# A minibinder against the strands of a YopX family protein

The binder covers a surface of this bacterial YopX family protein built mostly from β-strands. It is rich in aromatic side chains, with polar and charged groups among them.

Target sequence: MNREILFRGKRVDNGEWVEGYYVDENCMNLPFDDPDTGTRYFSFVEVDDNTIGQYTGWKFCDKKCFVGDIVKSDYGIAIVKFGIYKICDNIGEFMFETIGNFIEYENGETTTPQVNYMGYFEIIGNIHDNSELGGLTNETNS

Starting binder, 73 residues: MSEAEKLLKRLPREVRSSLKAIEIEGGGVEVKLRKVEEDEDGNIYIEATIGNAEAELYYEVEKDYKLKFVPIR

Predicted structure:
């Protein structure tokens, strides 16, 4: 499946995560091939719109990274987002501002795998299952 | 309203969603319905064009859709 159109969402009937096309409000279709016949199926599932996240095209440790994921690196815990973000150099000087998928640490610093190509990211959860991790404004980390 | 649009409006949400998913997977390819038949069990058979290709689509109650191209020989 084309990465630009891949989404995840939670099924309303059982709460399980699924990946596929997000077609309309609460509507996803899960494409797959029948392994025996090669017939292409588009399975309809009803999903919770509040859990919808687009595939970023990034993989960390062979795991697909979606918007809303919570990741960990040597620099801390961060949330994967889509929007307008800034990249600064290693002394804090502005380099560029653009739109797209980005990773935002608690202190507001933003990055991408392309900028931080030497770093390792690990997906440790997401803001829908792990709301306590996604809201990590910790006053003791001043 | 075209005949294809009238046929589309007769379909359940689940079926319309699956047809839209085909359009998305095809990069915005147009699916035009030519025929819709429903059997006694609620299964739905669809003849359509997907872009320029003829296709048969099947929806079984609580089942996935099957996409089948009808070859022209």

Every structure and binding outcome here comes from computation, and nothing has been measured.

In the starting model, the binder lays its second helix across the strands. Its Ser17 and Ser18 hydrogen-bond to the target's Asn29, while its Ala21, Ile22 and Ile24 sit among the target's Ile5, Tyr21, Val23 and Phe42. The binder's Glu25 forms a salt bridge with the target's Arg40. Each candidate carries two binder mutations and is compared with the running best, initially this starting design.

## The second helix and the loop near Phe42

The first candidate, with Arg13 to His and Tyr65 to Val, is predicted to bind the target far worse. Originally Arg13, on the helix, only brushes the target's Cys27, Phe44 and Glu46, and Tyr65, in a loop, grazes the target's Phe42. With these shorter side chains the model finds no reliable placement for the binder, which such light contacts do little to explain.

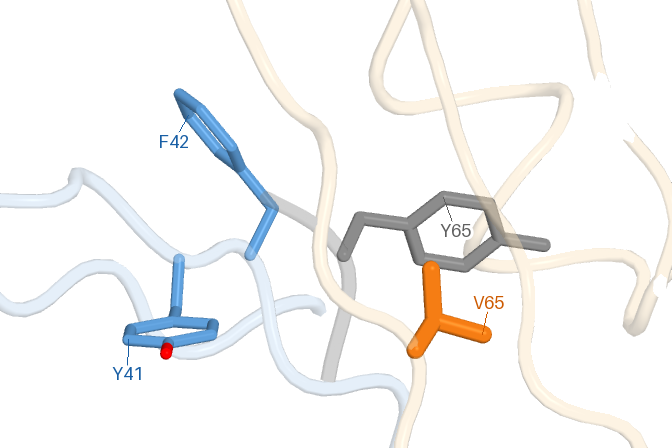
Tyr65 to Val on the earlier pose, near the target's Tyr41 and Phe42, with the old side chain gray, the new one orange and target residues blue. Only one of the repeated predictions is pictured each time, with dashes for its possible hydrogen bonds; the discussion ignores those that don't recur across predictions.

Ala21 to Thr with Tyr65 to Phe seems to diminish predicted affinity sharply, and the binding mode becomes uncertain. Ala21 lies on the helix against the target's Tyr21 and Asn29, where a branched, polar threonine may not fit. The loop tyrosine loses only its hydroxyl, but the two effects cannot be separated.

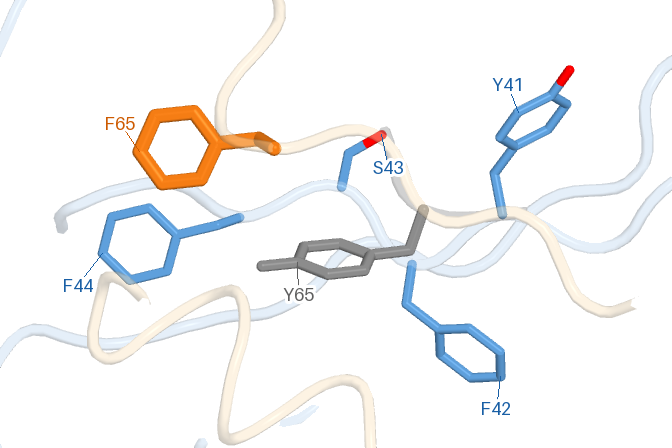
Tyr65 to Phe on the earlier pose, beside the target's Tyr41, Phe42, Ser43 and Phe44.

Following Ile22 to Ala and Ile24 to Ala, computed affinity falls far below that of the running best. These helix isoleucines supply hydrophobic bulk, Ile22 against the target's Phe42 and Ile24 against its Ile5, Tyr21 and Val23. Methyl groups presumably cover too little of that surface, and no convincing complex emerges.

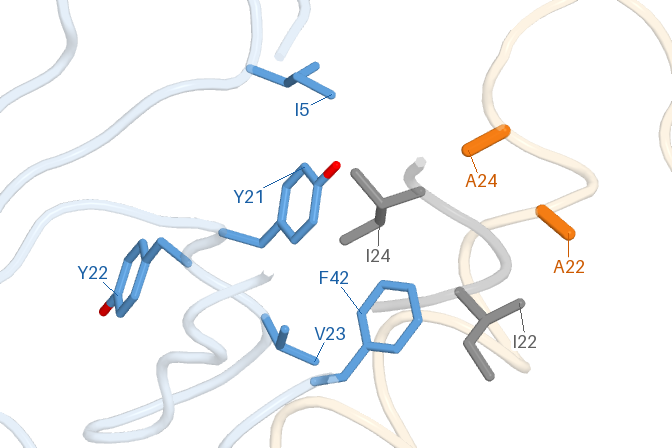
Ile22 to Ala and Ile24 to Ala on the earlier pose, with the target's Ile5, Tyr21, Tyr22, Val23 and Phe42.

With Ile22 to Leu and Asp64 to Asn, the modelled complex weakens. Leucine still meets the target's Phe42, and loop position 64 goes from skimming the target's Ser43 to hydrogen-bonding with the backbone of its Phe44. The binder's Arg13 gains a salt bridge to the target's Asp24, and the backbone of its Ser17 bonds to the target's Asn29. However, the binder's Ser18 loses its bond to the Phe42 backbone. The helix may be seated differently, at a cost the new polar contacts do not repay.

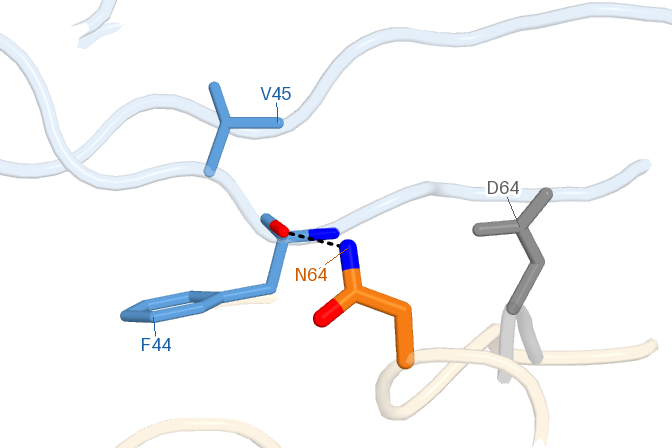
Asp64 to Asn near the target's Phe44 and Val45, with the old binder laid onto the new pose.

## The fourth strand and the helix near Arg40

For Asp64 to Phe with Leu67 to Trp, the prediction is much weaker binding. Asp64 in the loop and Leu67 on the binder's fourth strand have only marginal contact with the target's Ser43 and Arg40, respectively. Large aromatic rings could in principle bridge those gaps, but the model cannot settle on a pose, perhaps because they crowd the approach.

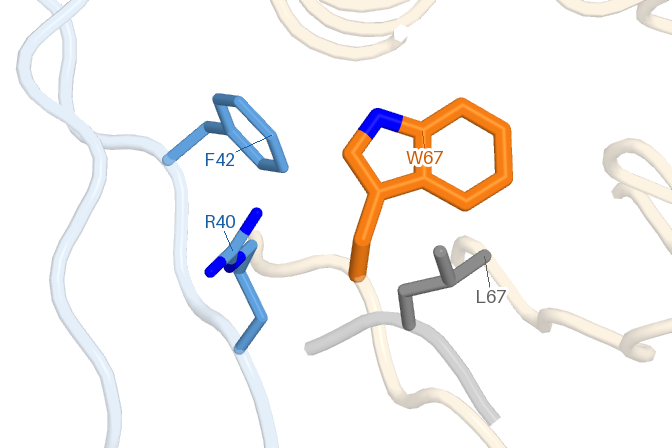
Leu67 to Trp, with the target's Arg40 and Phe42.

Introducing Ile22 to Val and Lys66 to Thr is expected to lower binding greatly. Valine offers the target's Phe42 one carbon less than isoleucine does, and threonine shortens a strand residue that only just reaches the target's Tyr41. Either loss of reach could be why the docking becomes unreliable.

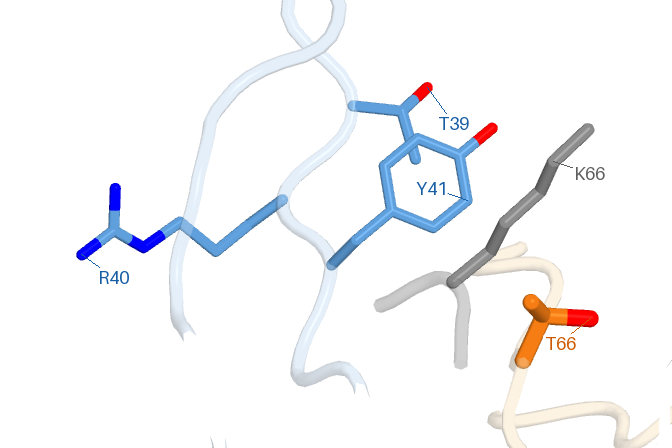
Lys66 to Thr on the earlier pose, beside the target's Thr39, Arg40 and Tyr41.

The variant with Ile24 to Trp and Leu67 to Val probably binds worse, by prediction, and has no well-defined pose. An indole may be too large for the place Ile24 occupies against the target's Ile5, Tyr21 and Val23. The valine trims a strand side chain that hardly meets the target's Arg40, and its own effect is not isolated.

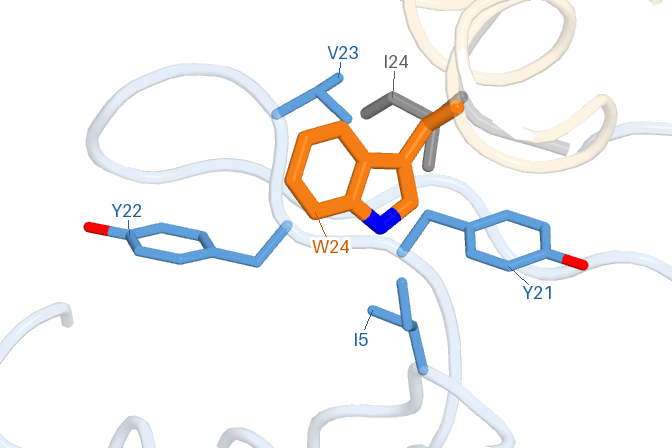
Ile24 to Trp among the target's Ile5, Tyr21, Tyr22 and Val23.

Glu25 to Ser together with Asp64 to Glu appears to cut computed affinity severely. The binder's Glu25 does several jobs from the helix: it hydrogen-bonds to the target's Tyr21, rests against that ring and Phe42, and pairs with Arg40. Serine has neither the length nor the charge for this. That seems a likelier cause than lengthening the loop aspartate, though there is no dependable structure to check.

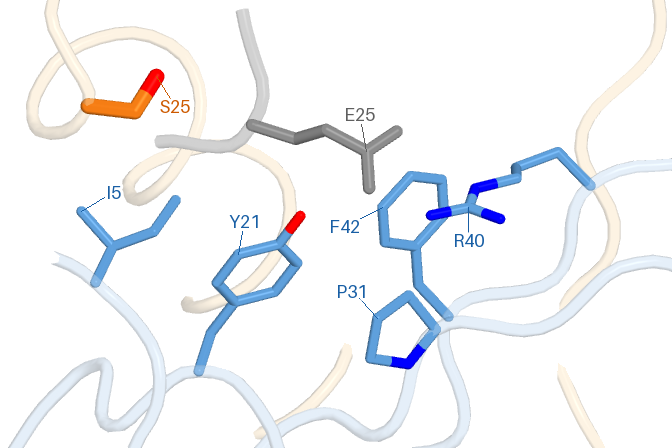
Glu25 to Ser on the earlier pose, with the target's Ile5, Tyr21, Pro31, Arg40 and Phe42.

## Facing Asn29, Tyr41 and Phe44

After Ser17 to Ala and Lys68 to Ala, predicted affinity increases over the running best. On the helix, position 17 trades its hydrogen bond with the target's Asn29 for nonpolar contact with the target's Phe44. On the strand, Lys68 has no consistent partner, whereas Ala68 sits against the target's Tyr41. Small nonpolar groups plausibly let both elements nestle against these rings, even though the binder's Ile24 loses touch with the target's Ile5 and Val23. This candidate becomes the running best, with both alanines carried forward.

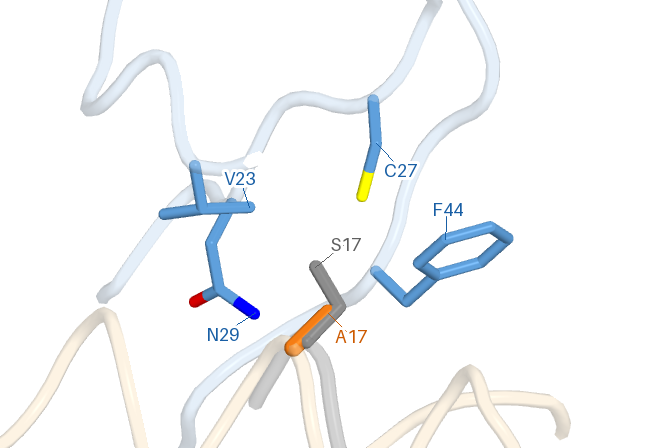
Ser17 to Ala, with the target's Val23, Cys27, Asn29 and Phe44.

Owing to Ala21 to Trp and Ala68 to Phe, the predicted complex weakens drastically. In the running best, Ala21 is tucked against the target's Asn29 and Phe42, and Ala68 against its Tyr41. Where a methyl group already touches the target, a large ring probably has nowhere to go, and the model fails to place this binder with any certainty.

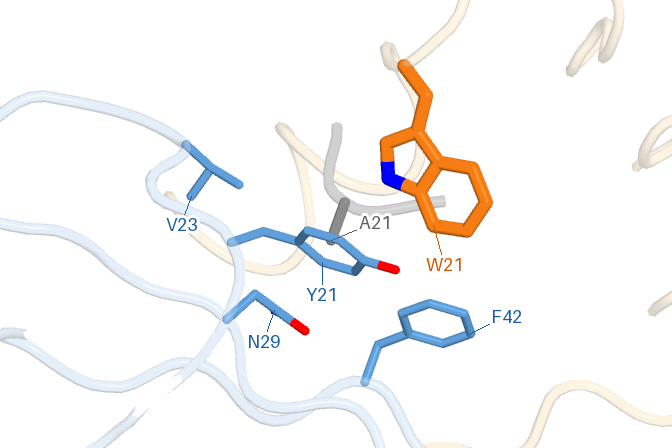
Ala21 to Trp on the earlier pose, with the target's Tyr21, Val23, Asn29 and Phe42.

For Ser18 to Ala with Leu67 to Val, the computed call is improved binding. Helix position 18 gives up hydrogen bonds to the target's Asn29 and Phe42 backbone and instead makes nonpolar contact with Phe42. By now, position 67 pairs backbone to backbone with that same phenylalanine, and valine keeps the bond. The binder's Ile24 also regains the target's Ile5. Alanine favors helices and valine favors strands, so either could help by steadying its part of the interface. Both are kept in the new running best.

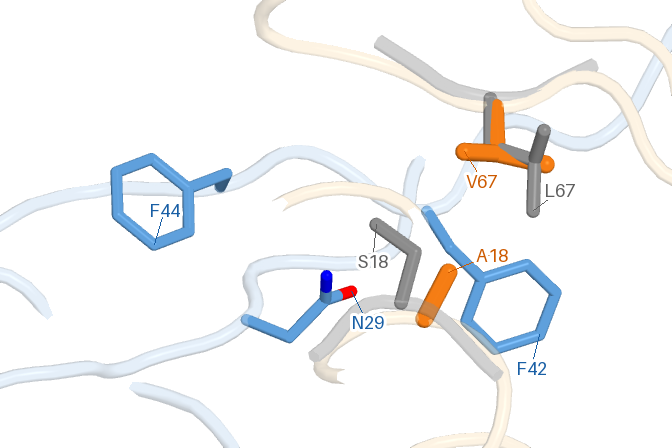
Ser18 to Ala and Leu67 to Val, with the target's Asn29, Phe42 and Phe44.

Introducing Lys20 to Arg and Ile22 to Leu is predicted to lower binding substantially. Both helix positions keep their partners, 20 against the target's Val23 and 22 against its Phe42. The contacts leave the drop unexplained.

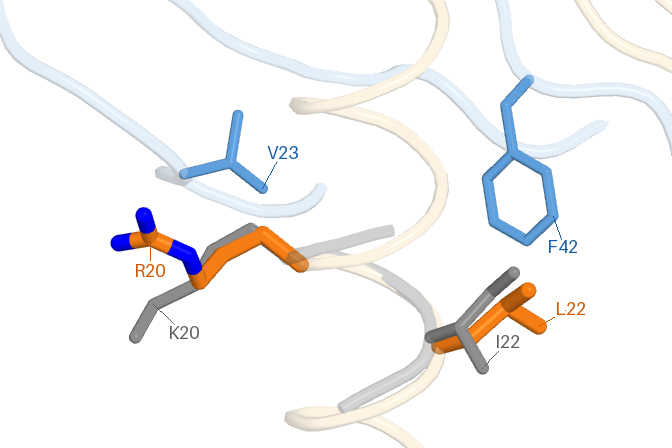
Lys20 to Arg and Ile22 to Leu, beside the target's Val23 and Phe42.

With Ala18 to Val and Ala68 to Val, the binder probably binds far worse, according to the model, and its position on the target is unresolved. The alanines lie directly against the target's Phe42 and Tyr41, respectively. Even valine's extra methyl groups may hold the helix or the strand too far from these rings.

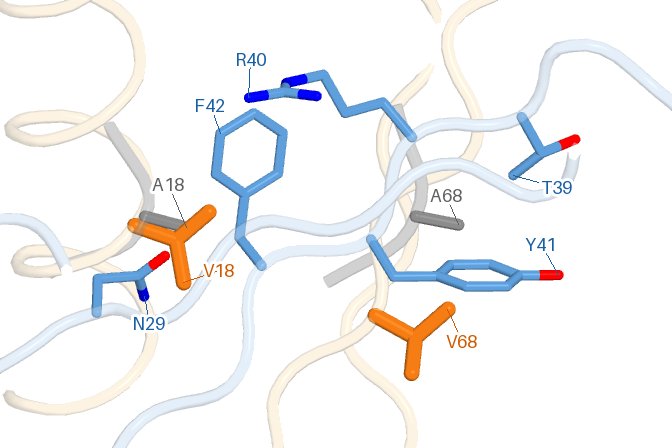
Ala18 to Val and Ala68 to Val, with the target's Asn29, Thr39, Arg40, Tyr41 and Phe42.

## From Val23 across to the strand edge

Lys20 to Phe with Val67 to Phe seems to reduce modelled affinity heavily. The helix lysine can lay its flexible chain on the target's Val23 while leaving its charge in water, which a phenyl ring cannot imitate. The strand valine's backbone bonds to the target's Phe42, and extra bulk there might disturb the pairing. No trustworthy pose is available to test either idea.

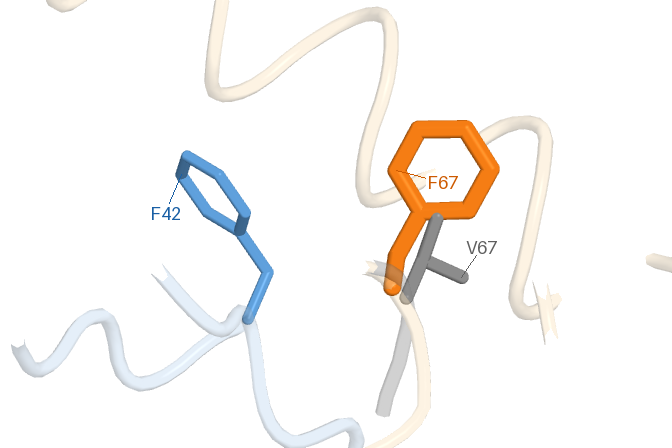
Val67 to Phe beside the target's Phe42.

Following Lys20 to Arg and Glu30 to Lys, expected affinity decreases steeply against the running best. Arginine rests on the target's Val23 as lysine does, and loop position 30 makes no lasting target contact with either side chain. The contacts offer no explanation, though the loop's charge reversal could act at a distance or through the binder's fold.

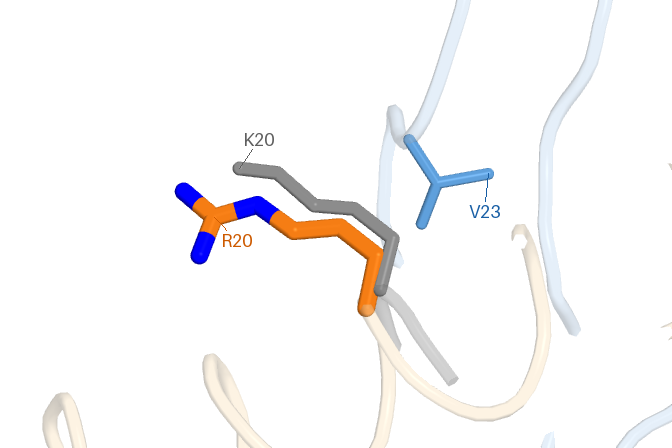
Lys20 to Arg next to the target's Val23.

With Ala18 to Leu and Ile22 to Leu, the computed complex becomes much weaker. Both helix positions still touch the target's Phe42, and the binder gains contacts from Ala17 to the target's Val23 and from Glu25 to the target's Arg40. On the strand, though, the binder's Lys66 comes away from the target's Tyr41 and Ser43. A reshaped helix face may tilt the binder at the strand's expense.

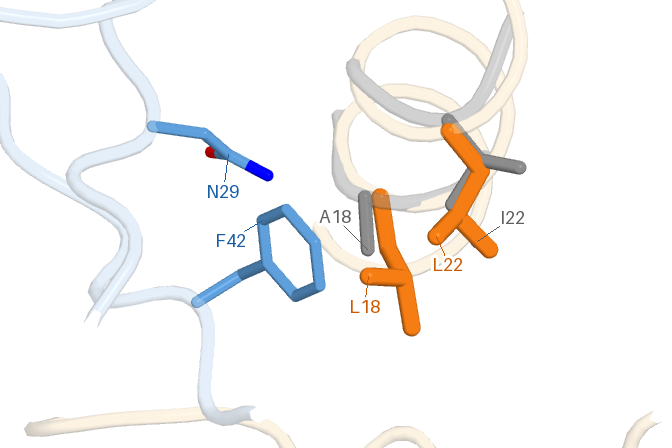
Ala18 to Leu and Ile22 to Leu, with the target's Asn29 and Phe42.

The prediction for Ala17 to Phe with Glu25 to Lys is greatly weakened binding. Where Ala17 touches only the target's Phe44, the ring also spreads over its Val23, Asp24, Glu25 and Cys27. New salt bridges join the binder's Arg13 to the target's Glu25 and the binder's Lys20 to the target's Asp24, although Arg13 loses its earlier contacts and the binder's Ile24 leaves the target's Ile5. Further along the helix, Lys25 replaces a salt bridge with a positive charge beside the target's Arg40, and the hydrogen bond to the target's Tyr21 is gone. That repulsion may well outweigh the added contacts.

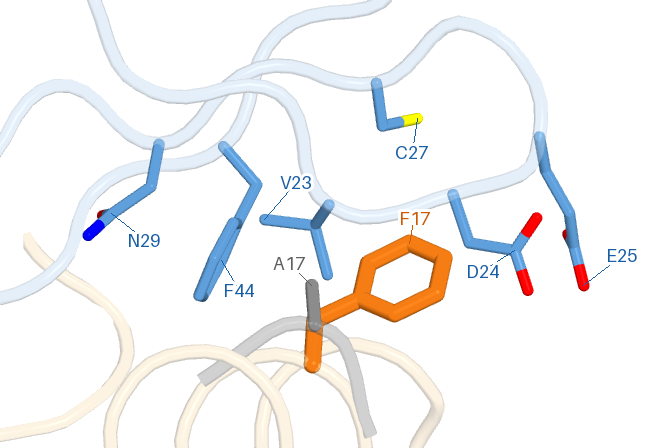
Ala17 to Phe among the target's Val23, Asp24, Glu25, Cys27, Asn29 and Phe44.

Introducing Ile22 to Leu and Lys66 to Tyr should, by prediction, lower binding considerably. Leucine again stays on the target's Phe42. In the running best, Lys66 reaches from the strand across the target's Phe32, Tyr41 and Ser43, but tyrosine retains only Ser43. A rigid ring may be unable to follow the lysine's path, though the leucine could also contribute.

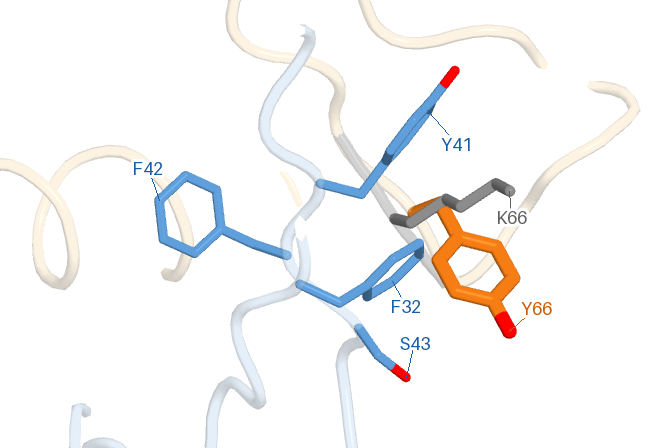
Lys66 to Tyr, with the target's Phe32, Tyr41, Phe42 and Ser43.

The variant with Ala18 to Ser and Ile22 to Leu is modelled as likely to bind far worse. Serine recovers its hydrogen bond to the target's Asn29 in place of contact with Phe42, which the leucine still touches. Meanwhile, the binder's Tyr65 and Val67 lose their backbone bonds to the target's Phe44 and Phe42, and its Phe69 no longer leans on the target's Arg40. The helix face thus seems to influence how well the strand pairs.

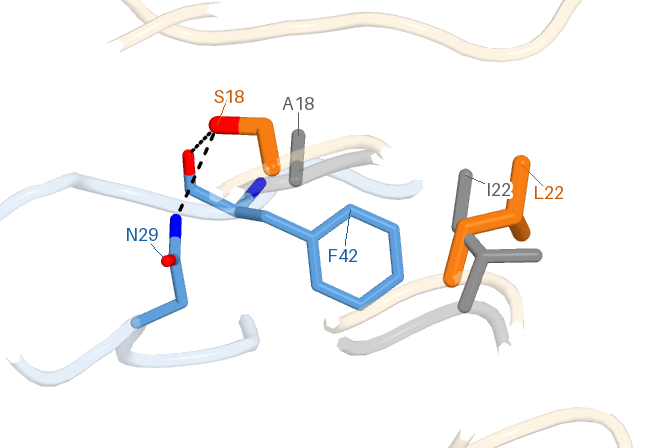
Ala18 to Ser and Ile22 to Leu, beside the target's Asn29 and Phe42.

## What this surface asks of a binder

The best design overall carries Ser17 to Ala, Ser18 to Ala, Leu67 to Val and Lys68 to Ala. It is predicted to bind far better than the start, with a confidently modelled interface.

Final binder: MSEAEKLLKRLPREVRAALKAIEIEGGGVEVKLRKVEEDEDGNIYIEATIGNAEAELYYEVEKDYKVAFVPIR

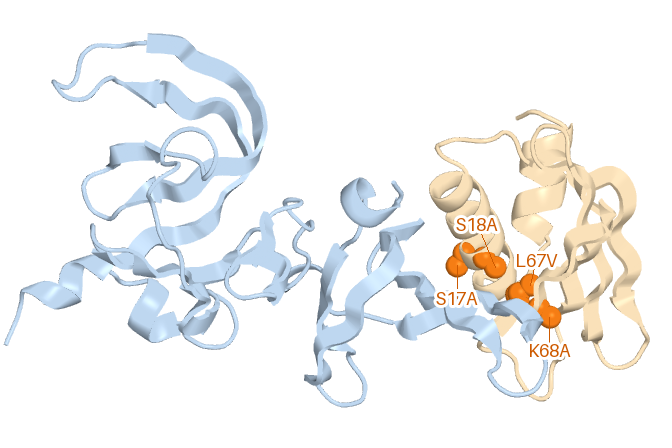
The whole final complex, with the target pale blue, the binder pale orange and side chains that differ from the start as orange spheres.

The predictions favor a helix and a strand gripping the target together around its Phe42. The binder's Tyr65, Val67 and Phe69 pair through their backbones with the target's Phe44, Phe42 and Arg40. Between them, a long, flexible Lys66 covers the target's Phe32, Tyr41 and Ser43, and a small Ala68 meets its Tyr41.

On the helix, the models favor alanine at 17, 18 and 21, close against the target's Phe44, Phe42 and Tyr21. They also favor medium-sized hydrophobic side chains at 22 and 24, both isoleucine here, and lysine at 20 over the target's Val23. Glutamate at 25 suits the target's Tyr21 and Arg40.

Because the mutations come in pairs, preferences at single positions remain inferences. Still, the predictions argue against enlarging the interface alanines, shrinking the isoleucines or facing the target's Arg40 with a positive charge. Even leucine at 22 and arginine at 20 appear only in candidates predicted to bind less well. Extra side-chain hydrogen bonds seem to be worth less on this surface than a close nonpolar fit that preserves the backbone pairing.